Reading a minibinder's interface with GTP cyclohydrolase 1

The starting design is a 69-residue minibinder that rests two helices against its target, GTP cyclohydrolase 1. Every pose and binding outcome here comes from structure prediction, and none has been measured.

Target sequence: MSIVTSKQAMLEEHIRAILELIGEDPNREGLLDTPKRVAKMYQEVFAGVGVNPKTALTTTFEEEYDGLVVVKDINYHTFCEHHLIPFYGKVHVGYLPKGRIVGLSKFARLVELLAQRPQVQERMTQQIADAIMEALEPKGVIVKVAGVHLCMCARGVKKPGTETVTLVKKGIFAENDLLVQEFEQSL

Starting design: GKVSDKYTKVELFYKVHVAMPEKGEENLIAKFMIFYMLTLEFEKGDITKEEMIKELKKNGLEYVVPFVE

Modelled complex:
């Protein structure tokens, strides 16, 4: 309890200092609560820092299903580590089981843990795939991430909603284009 | 989720993003950050929907109000 309170107070002081350094008056009415609100937001949106994402996938089941499993439209929002500005979008996961499956909600938790830290879209895509390969040891995994990056849309880009897409293929998906096409057609 | 009856949070982010005024002297990043923070505060129970709408209007985000009801 005291450690959490101390971190909150220190974050507030640093955010207040940032306001002073950029030339603002942190005591003006509009900024009076800003350090507290931003500090609370940071602790929430970065709650995954230091958390092993494999903890989301610890409960697995034996199952003889050997077809393609697709969990699509997993929502995420995270912060780009270059400027600490958000990017957000959807994650789509496909895997071919080899005797073990996991509850479908667990992929959303995995994505959340990896999104709750400063991120790069390409790296996050890879980390999701790697965590699934390690936890389930499937025949293969495919992960597609679509991201809308705030900095692209705000800095003179005239086409809001432009998506950046990253794709990682592991195991049998790296060798079998028909399986990749089957995954894509399910989206 | 709970911020909108019609849209998931990410759908709402997208809707708000594409509906932002097309041109102007607006600080688009700052406005989106305010909206982003308000959605998190509402989901956590720190503010009511009425308080959220009031804050949106104060910060030049009135166009967002129809999306959050």
């Amino acid at each position: 309890m005291s450690i959490v309170t101390s971190k909150q107070a220190m974050l507030e002081e640093h955010i207040r200092a940032i306001l002073e350094l950029i030339g603002e008056d942190p005591n003006r009415e509009g900024l009076l609560d800003t350090p507290k609100r931003v500090a609370k937001m940071y602790q929430e949106v970065f709650a995954g820092v230091g958390v092993n994402p494999k903890t989301a996938l610890t409960t697995t089941f034996e199952e003889e299903y050997d077809g393609l499993v697709v969990v699509k439209d997993i929502n995420y929002h995270t912060f780009c580590e270059h400027h600490l500005i958000p990017f957000y979008g959807k994650v789509h996961v496909g895997y071919l089981p080899k005797g073990r499956i996991v509850g479908l909600s667990k992929f959303a938790r995995l994505v959340e843990l990896l999104a709750q830290r400063p991120q790069v879209q390409e790296r996050m895509t890879q980390q999701i795939a790697d965590a699934i390969m390690e936890a389930l040891e499937p025949k293969g995994v495919i992960v597609k991430v679509a991201g809308v990056h705030l900095c692209m849309c705000a800095r003179g880009v005239k086409k809001p909603g432009t998506e950046t897409v990253t794709l990682v293929k592991k195991g049998i998906f790296a060798e079998n284009d028909l399986l990749v096409q089957e995954f894509e057609q399910s989206l | 989720g709970k911020v909108s009856d019609k849209y998931t949070k990410v759908e709402l982010f997208y809707k708000v993003h594409v509906a932002m005024p097309e041109k102007g002297e607006e600080n688009l990043i700052a406005k989106f950050m305010i909206f982003y923070m308000l959605t998190l505060e509402f989901e956590k129970g720190d503010i009511t929907k009425e308080e959220m709408i009031k804050e949106l209007k104060k910060n030049g985000l009135e166009y967002v109000v129809p999306f959050v009801e």

The binder's first helix lies along the target's strands, with Val10 near target Asn75 and with Phe13 and His17 against target Tyr88. The second helix sets Met33 and Tyr36 against target Phe79 and Pro86, then reaches a target helix, where the binder's Glu41 and Asp46 form salt bridges with target Arg37 and Lys40. Every swap below is made in the binder, on the best design so far, called the current lead.

Does swapping Met33 to Phe and Tyr36 to Phe raise, lower or preserve binding? It is predicted to lower it sharply, and the variant finds no reliable pose. In the starting design both second-helix residues press on target Phe79 and Pro86, and Tyr36 also hydrogen-bonds to target His77. The swaps remove that hydroxyl and replace a flexible chain with a rigid ring, and either could matter. The starting design remains the current lead.

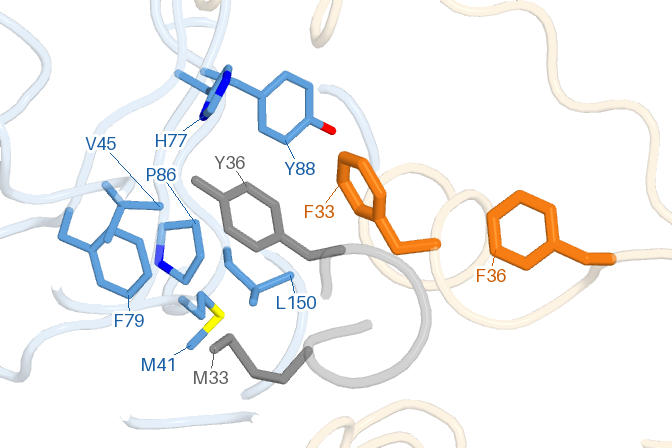
Met33 to Phe and Tyr36 to Phe, laid onto the earlier pose near target His77, Phe79 and Pro86, with old side chains gray, new ones orange and target residues blue. Dashes in these pictures mark polar contacts in a single prediction; the text goes by what most predictions agree on, which may be fewer bonds.

Which way does Pro21 to Asp shift affinity? Upward, in the prediction. Pro21, in the first helix, has no lasting contact with the target, whereas Asp21 rests against target Pro160. Removing a proline may also let the helix form more regularly. The variant comes out ahead even though Thr8 loses its hydrogen bond to target Asn75 and His17 its packing on target Tyr88. It becomes the current lead.

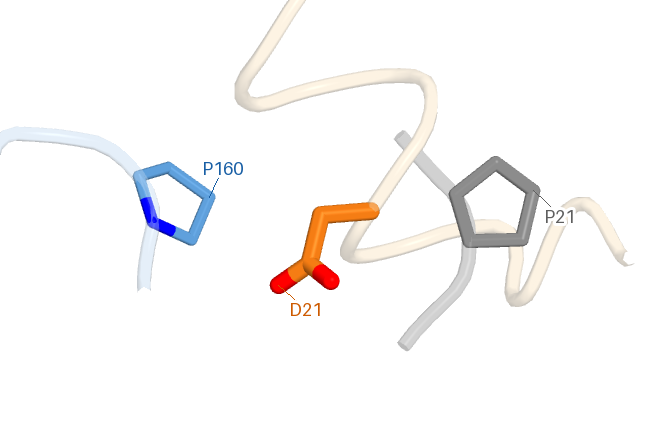
Pro21 to Asp beside target Pro160.

Is Lys9 to Asn, together with Lys44 to Asn, a favourable change? Yes, it is predicted to be. In the first helix, Asn9 gives up the packing and hydrogen bond that Lys9 made with target His77. In the second, Lys44 only grazed target Glu44, while Asn44 donates a hydrogen bond to it. The short amide may suit that spot better than a long, mobile lysine, though the swaps cannot be judged separately. Both are carried forward.

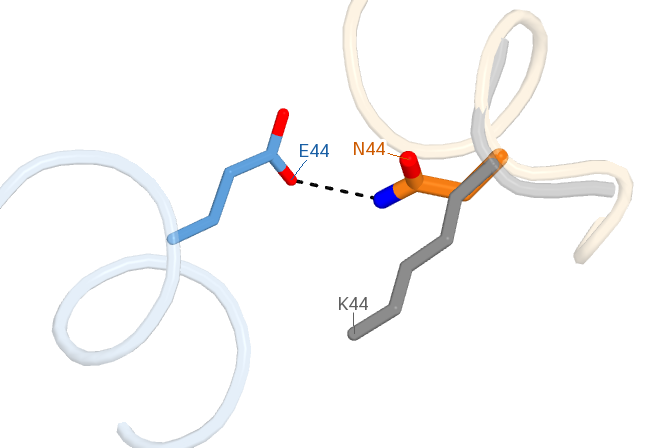
Lys44 to Asn beside target Glu44.

Does a variant with Phe13 to Met and Ile29 to Tyr gain or lose affinity? It is predicted to lose a great deal, with no dependable pose. Phe13 lies against target His77 and Tyr88, and methionine cannot reproduce its flat ring. Ile29, in the second helix, only brushes target Leu150, but a tyrosine there may need more room than is available. Neither swap is kept.

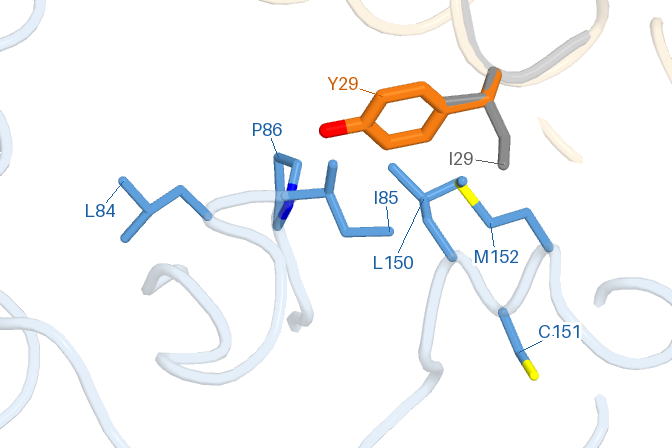
Ile29 to Tyr, laid onto the earlier pose near target Ile85, Pro86 and Leu150.

Do Tyr14 to Ser and Leu40 to Phe raise, lower or preserve binding? The prediction is a steep fall, with no trustworthy placement on the target. Tyr14 reaches from the first helix to target Gly161, a distance serine probably cannot span. Leu40 sits against Met41 and Glu44 of the target helix, where a ring may fit poorly. The current lead stands.

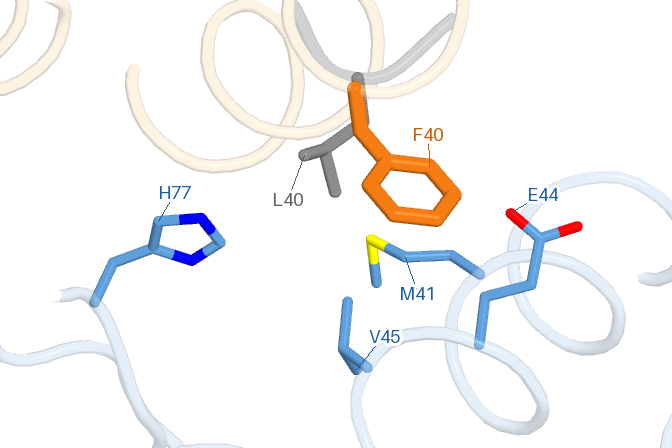
Leu40 to Phe near target Met41, Glu44, Val45 and His77.

In which direction do Tyr14 to Asn and Glu41 to Met move affinity? Far downward, by prediction, and again no pose is convincing. The variant replaces the ring that meets target Gly161 with a small polar group, and it removes the charge that pairs with target Arg37. With both helices altered, the loss cannot be assigned to one. Both swaps are dropped.

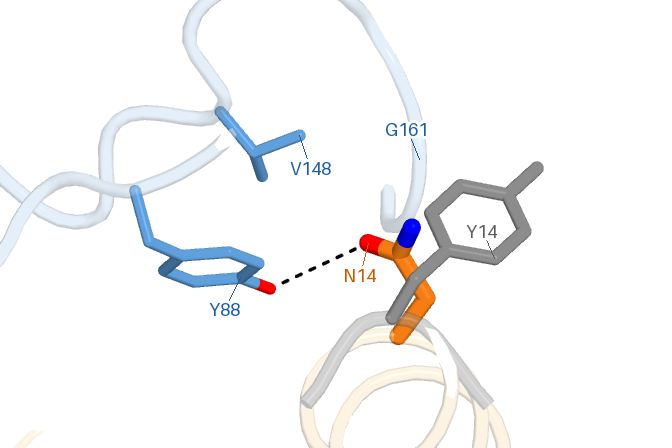
Tyr14 to Asn near target Tyr88, Val148 and Gly161.

Is it favourable to swap His17 to Trp and Tyr36 to Ser? No, it is predicted to be strongly unfavourable, leaving the binder without a settled pose. His17 hydrogen-bonds to target Tyr88 and fits against target Leu150 and Pro160, a space tryptophan could overfill. Serine at 36 takes away the ring that covers target Met41, His77, Phe79 and Pro86. The current lead is unchanged.

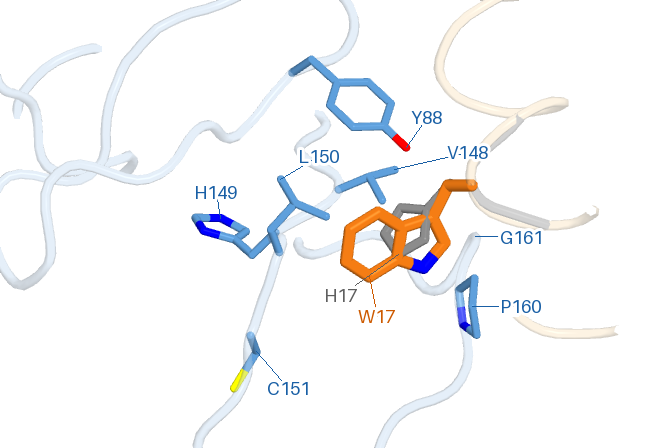
His17 to Trp, laid onto the earlier pose near target Tyr88, Leu150 and Pro160.

Does Tyr36 to Phe on its own gain or lose affinity? It loses affinity in the prediction. Phe36 still meets target Met41, His77, Phe79 and Pro86, but it cannot hydrogen-bond to His77. A new salt bridge from the binder's Glu55 to target Arg37 does not make up the difference. Because the side chains differ only by a hydroxyl, this is good evidence that the hydrogen bond contributes. Tyr36 stays.

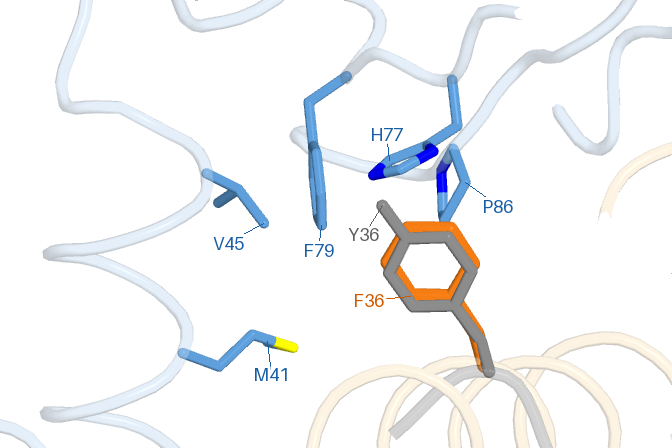
Tyr36 to Phe among target Met41, Val45, His77, Phe79 and Pro86.

Is binding raised, lowered or preserved by Phe13 to Leu with Glu25 to Phe? It is predicted to be much lower, and no reliable pose emerges. Leucine is hydrophobic but offers no aromatic face to target His77 and Tyr88. Glu25 is a loop residue with no regular target contact, so a phenylalanine there may simply expose a greasy ring. Two variants lacking Phe13 have now fared badly, though each carries another swap. This one is set aside.

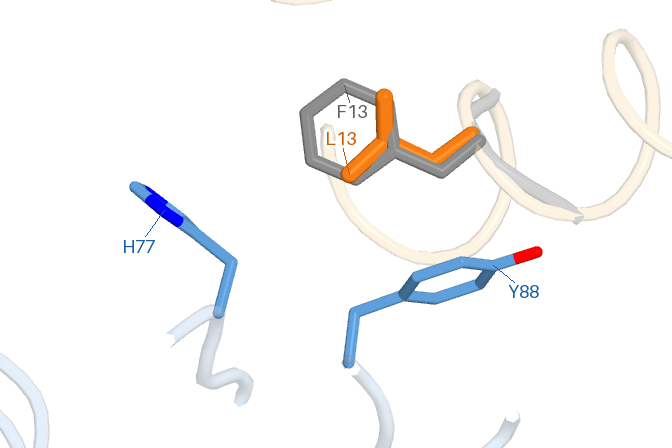
Phe13 to Leu beside target His77 and Tyr88.

Which way does affinity go with His17 to Phe and Tyr36 to Phe? Steeply down, as modelled, with no credible pose. The swaps remove the hydrogen bonds to target Tyr88 and His77, respectively. Phe36 alone did less harm and kept its pose, which suggests that Phe17 adds to the damage, perhaps by crowding target Leu150 and Pro160. Neither is carried forward.

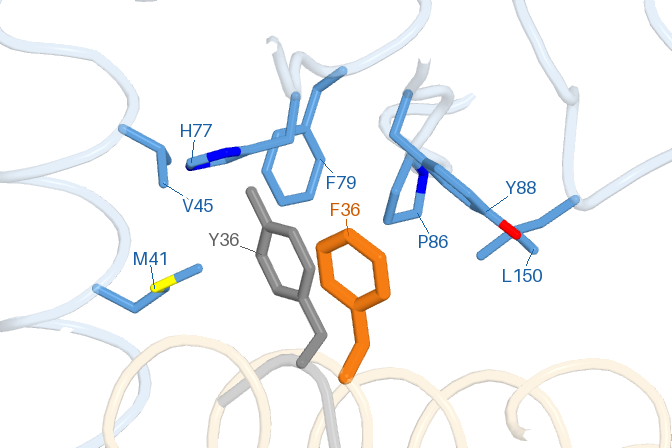
Tyr36 to Phe near target His77, Phe79, Pro86 and Tyr88.

Are Tyr14 to His and Glu26 to Arg favourable together? No, predicted binding weakens. His14 keeps the contact with target Gly161 and adds one with target Tyr88, while the binder's Ile29 gains a contact with target Ile85. Loop position 26 stays clear of the target with either charge. These contacts do not explain the decline, and the current lead stays.

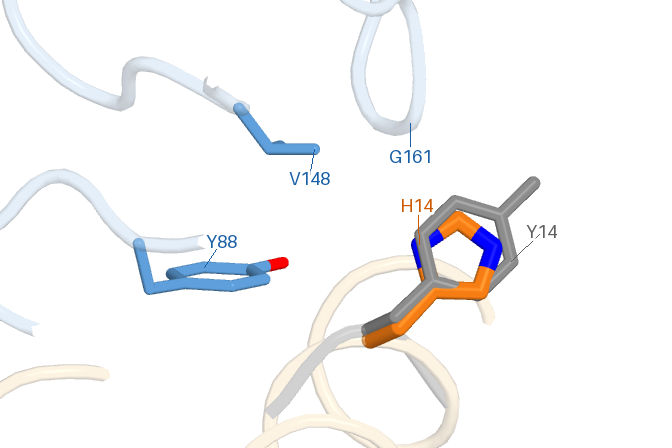
Tyr14 to His near target Tyr88, Val148 and Gly161.

Does the variant with Tyr36 to Leu and Leu40 to Met gain or lose affinity? It is expected to lose heavily. Leu36 still touches target His77 and Phe79, but lets go of target Met41 and Pro86 and makes no hydrogen bond. Met40 keeps leucine's contacts and adds target Val45, while the binder's Ile29 reaches target Ile85 and its Glu55 pairs with target Arg37. The thinner coverage at position 36 plausibly outweighs these additions. The variant is dropped.

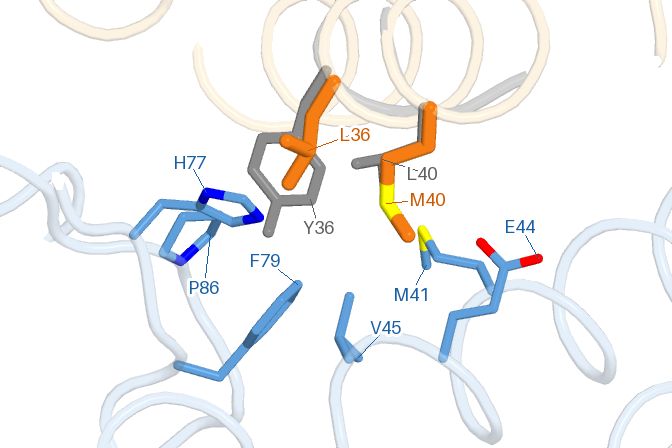
Tyr36 to Leu and Leu40 to Met near target Met41, Val45, His77, Phe79 and Pro86.

Do Thr8 to Ser and Val18 to Lys raise, lower or preserve binding? They are predicted to raise it. Thr8, in the loop before the first helix, has been barely reaching target Asn75, and Ser8 restores a hydrogen bond there. Lys18, like valine, only skims target Pro160. The binder's Tyr14 gains contacts with target Tyr88, Gly89 and Val148, while its Leu40 loses target Glu44. The first helix may be seating more closely, though neither swap can take sole credit. This becomes the current lead.

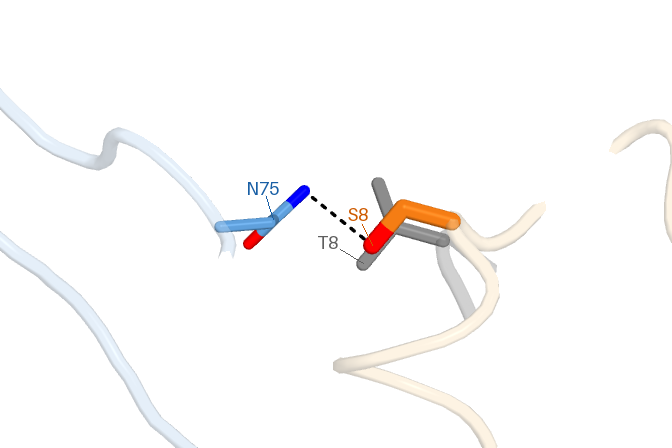
Thr8 to Ser beside target Asn75.

In which direction do Ile29 to Val and Glu41 to Ala shift affinity? Downward, according to the prediction. Ile29 now rests on target Ile85 and Ala154, whereas the shorter valine just grazes target Leu150. Alanine at 41 forfeits the salt bridge with target Arg37, and the binder's Met33 also slips off target Met41. Both ends of the second helix seem to hold less well, and neither swap is kept.

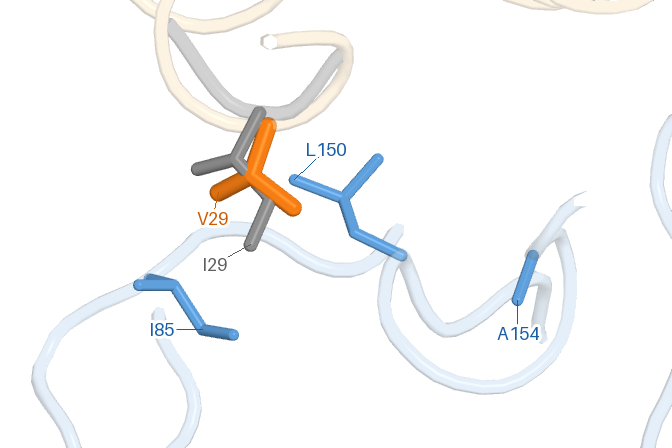
Ile29 to Val near target Ile85, Leu150 and Ala154.

Is His17 to Val with Phe42 to Val a favourable change? Yes, the prediction favours it. Val17 gives up the hydrogen bond to target Tyr88 but still sits against Tyr88 and Leu150, and it touches target Pro160 in place of Cys153. The binder's Leu28 and Phe32 gain contacts with target Pro160 and Pro86, respectively. Given the results with Trp and Phe, a compact side chain at 17 may let its neighbours close in. Position 42 has no lasting target contact either way, but could act through the fold. Both swaps join the current lead.

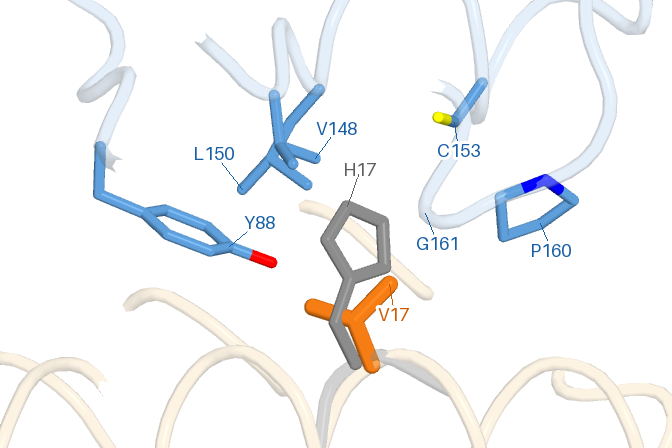
His17 to Val near target Tyr88, Leu150, Cys153 and Pro160.

Does Asp46 to Tyr gain or lose affinity against the current lead? It is predicted to lose affinity. Asp46, in the loop after the second helix, forms a salt bridge with target Lys40. Tyrosine still leans on that lysine and hydrogen-bonds to target Glu44, but the charge pair is gone, and the binder's Leu40 loses touch with target Met41. An acid appears to suit this spot better, so Asp46 stays.

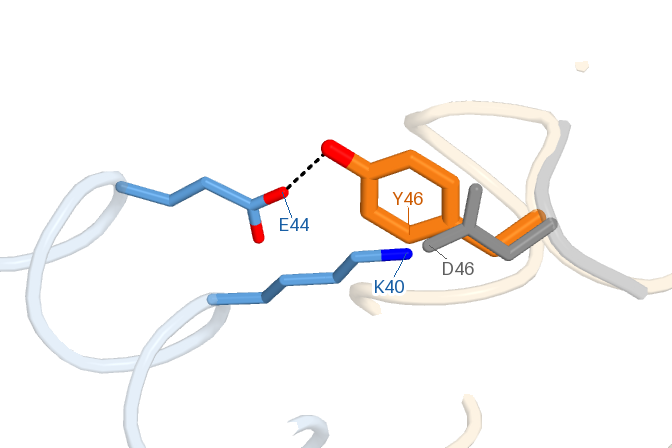
Asp46 to Tyr beside target Lys40 and Glu44.

Do Val10 to Gly and Glu11 to Asp raise, lower or preserve binding? They lower predicted binding greatly. Val10 nestles against target Asn75, Tyr76 and Gly89, while glycine scarcely reaches Asn75 and may loosen the first helix. Asp11 turns a faint contact with target Lys90 into a salt bridge, which is evidently not enough. The binder's Asp46 also ends up near the like-charged target Glu44, and its Met37 loses target Val38. Neither swap is kept.

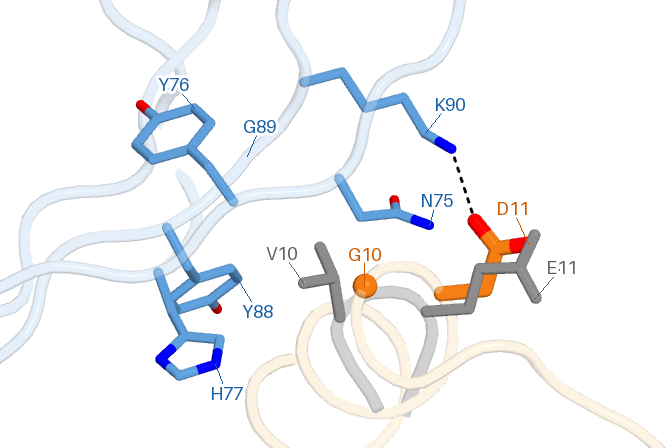
Val10 to Gly and Glu11 to Asp near target Asn75, Tyr76, Gly89 and Lys90.

The best design overall carries Thr8 to Ser, Lys9 to Asn, His17 to Val, Val18 to Lys, Pro21 to Asp, Phe42 to Val and Lys44 to Asn. It is predicted to bind far better than the starting design, with a confidently modelled interface.

Final design: GKVSDKYSNVELFYKVVKAMDEKGEENLIAKFMIFYMLTLEVENGDITKEEMIKELKKNGLEYVVPFVE

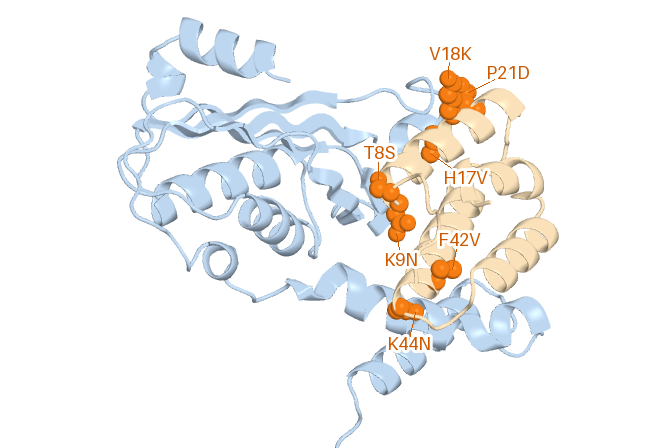
The whole final complex, with the target pale blue, the binder pale orange and the side chains that differ from the start as orange spheres.

For this target, the predictions favour a hydrophobic centre with well-placed polar groups. The clearest preference is tyrosine at binder position 36, with its ring on target Met41, Phe79 and Pro86 and its hydroxyl bonded to target His77. Paired swaps suggest keeping Phe13 and Tyr14 around target Tyr88, valine at 10 against the strands, a compact valine at 17 beside target Leu150, and isoleucine at 29 by target Ile85. The binder's Leu28, Phe32, Met33, Met37 and Leu40 complete that surface.

At the edges, the predictions favour acids at binder positions 41 and 46, facing target Arg37 and Lys40, small hydrogen-bonding residues at 8 and 44, facing target Asn75 and Glu44, and aspartate over proline at 21. They argue against replacing the central aromatic residues, putting larger rings at 17 or 29, stripping the side chain from 10, and counting on a new salt bridge at the edge to repay a lost central contact.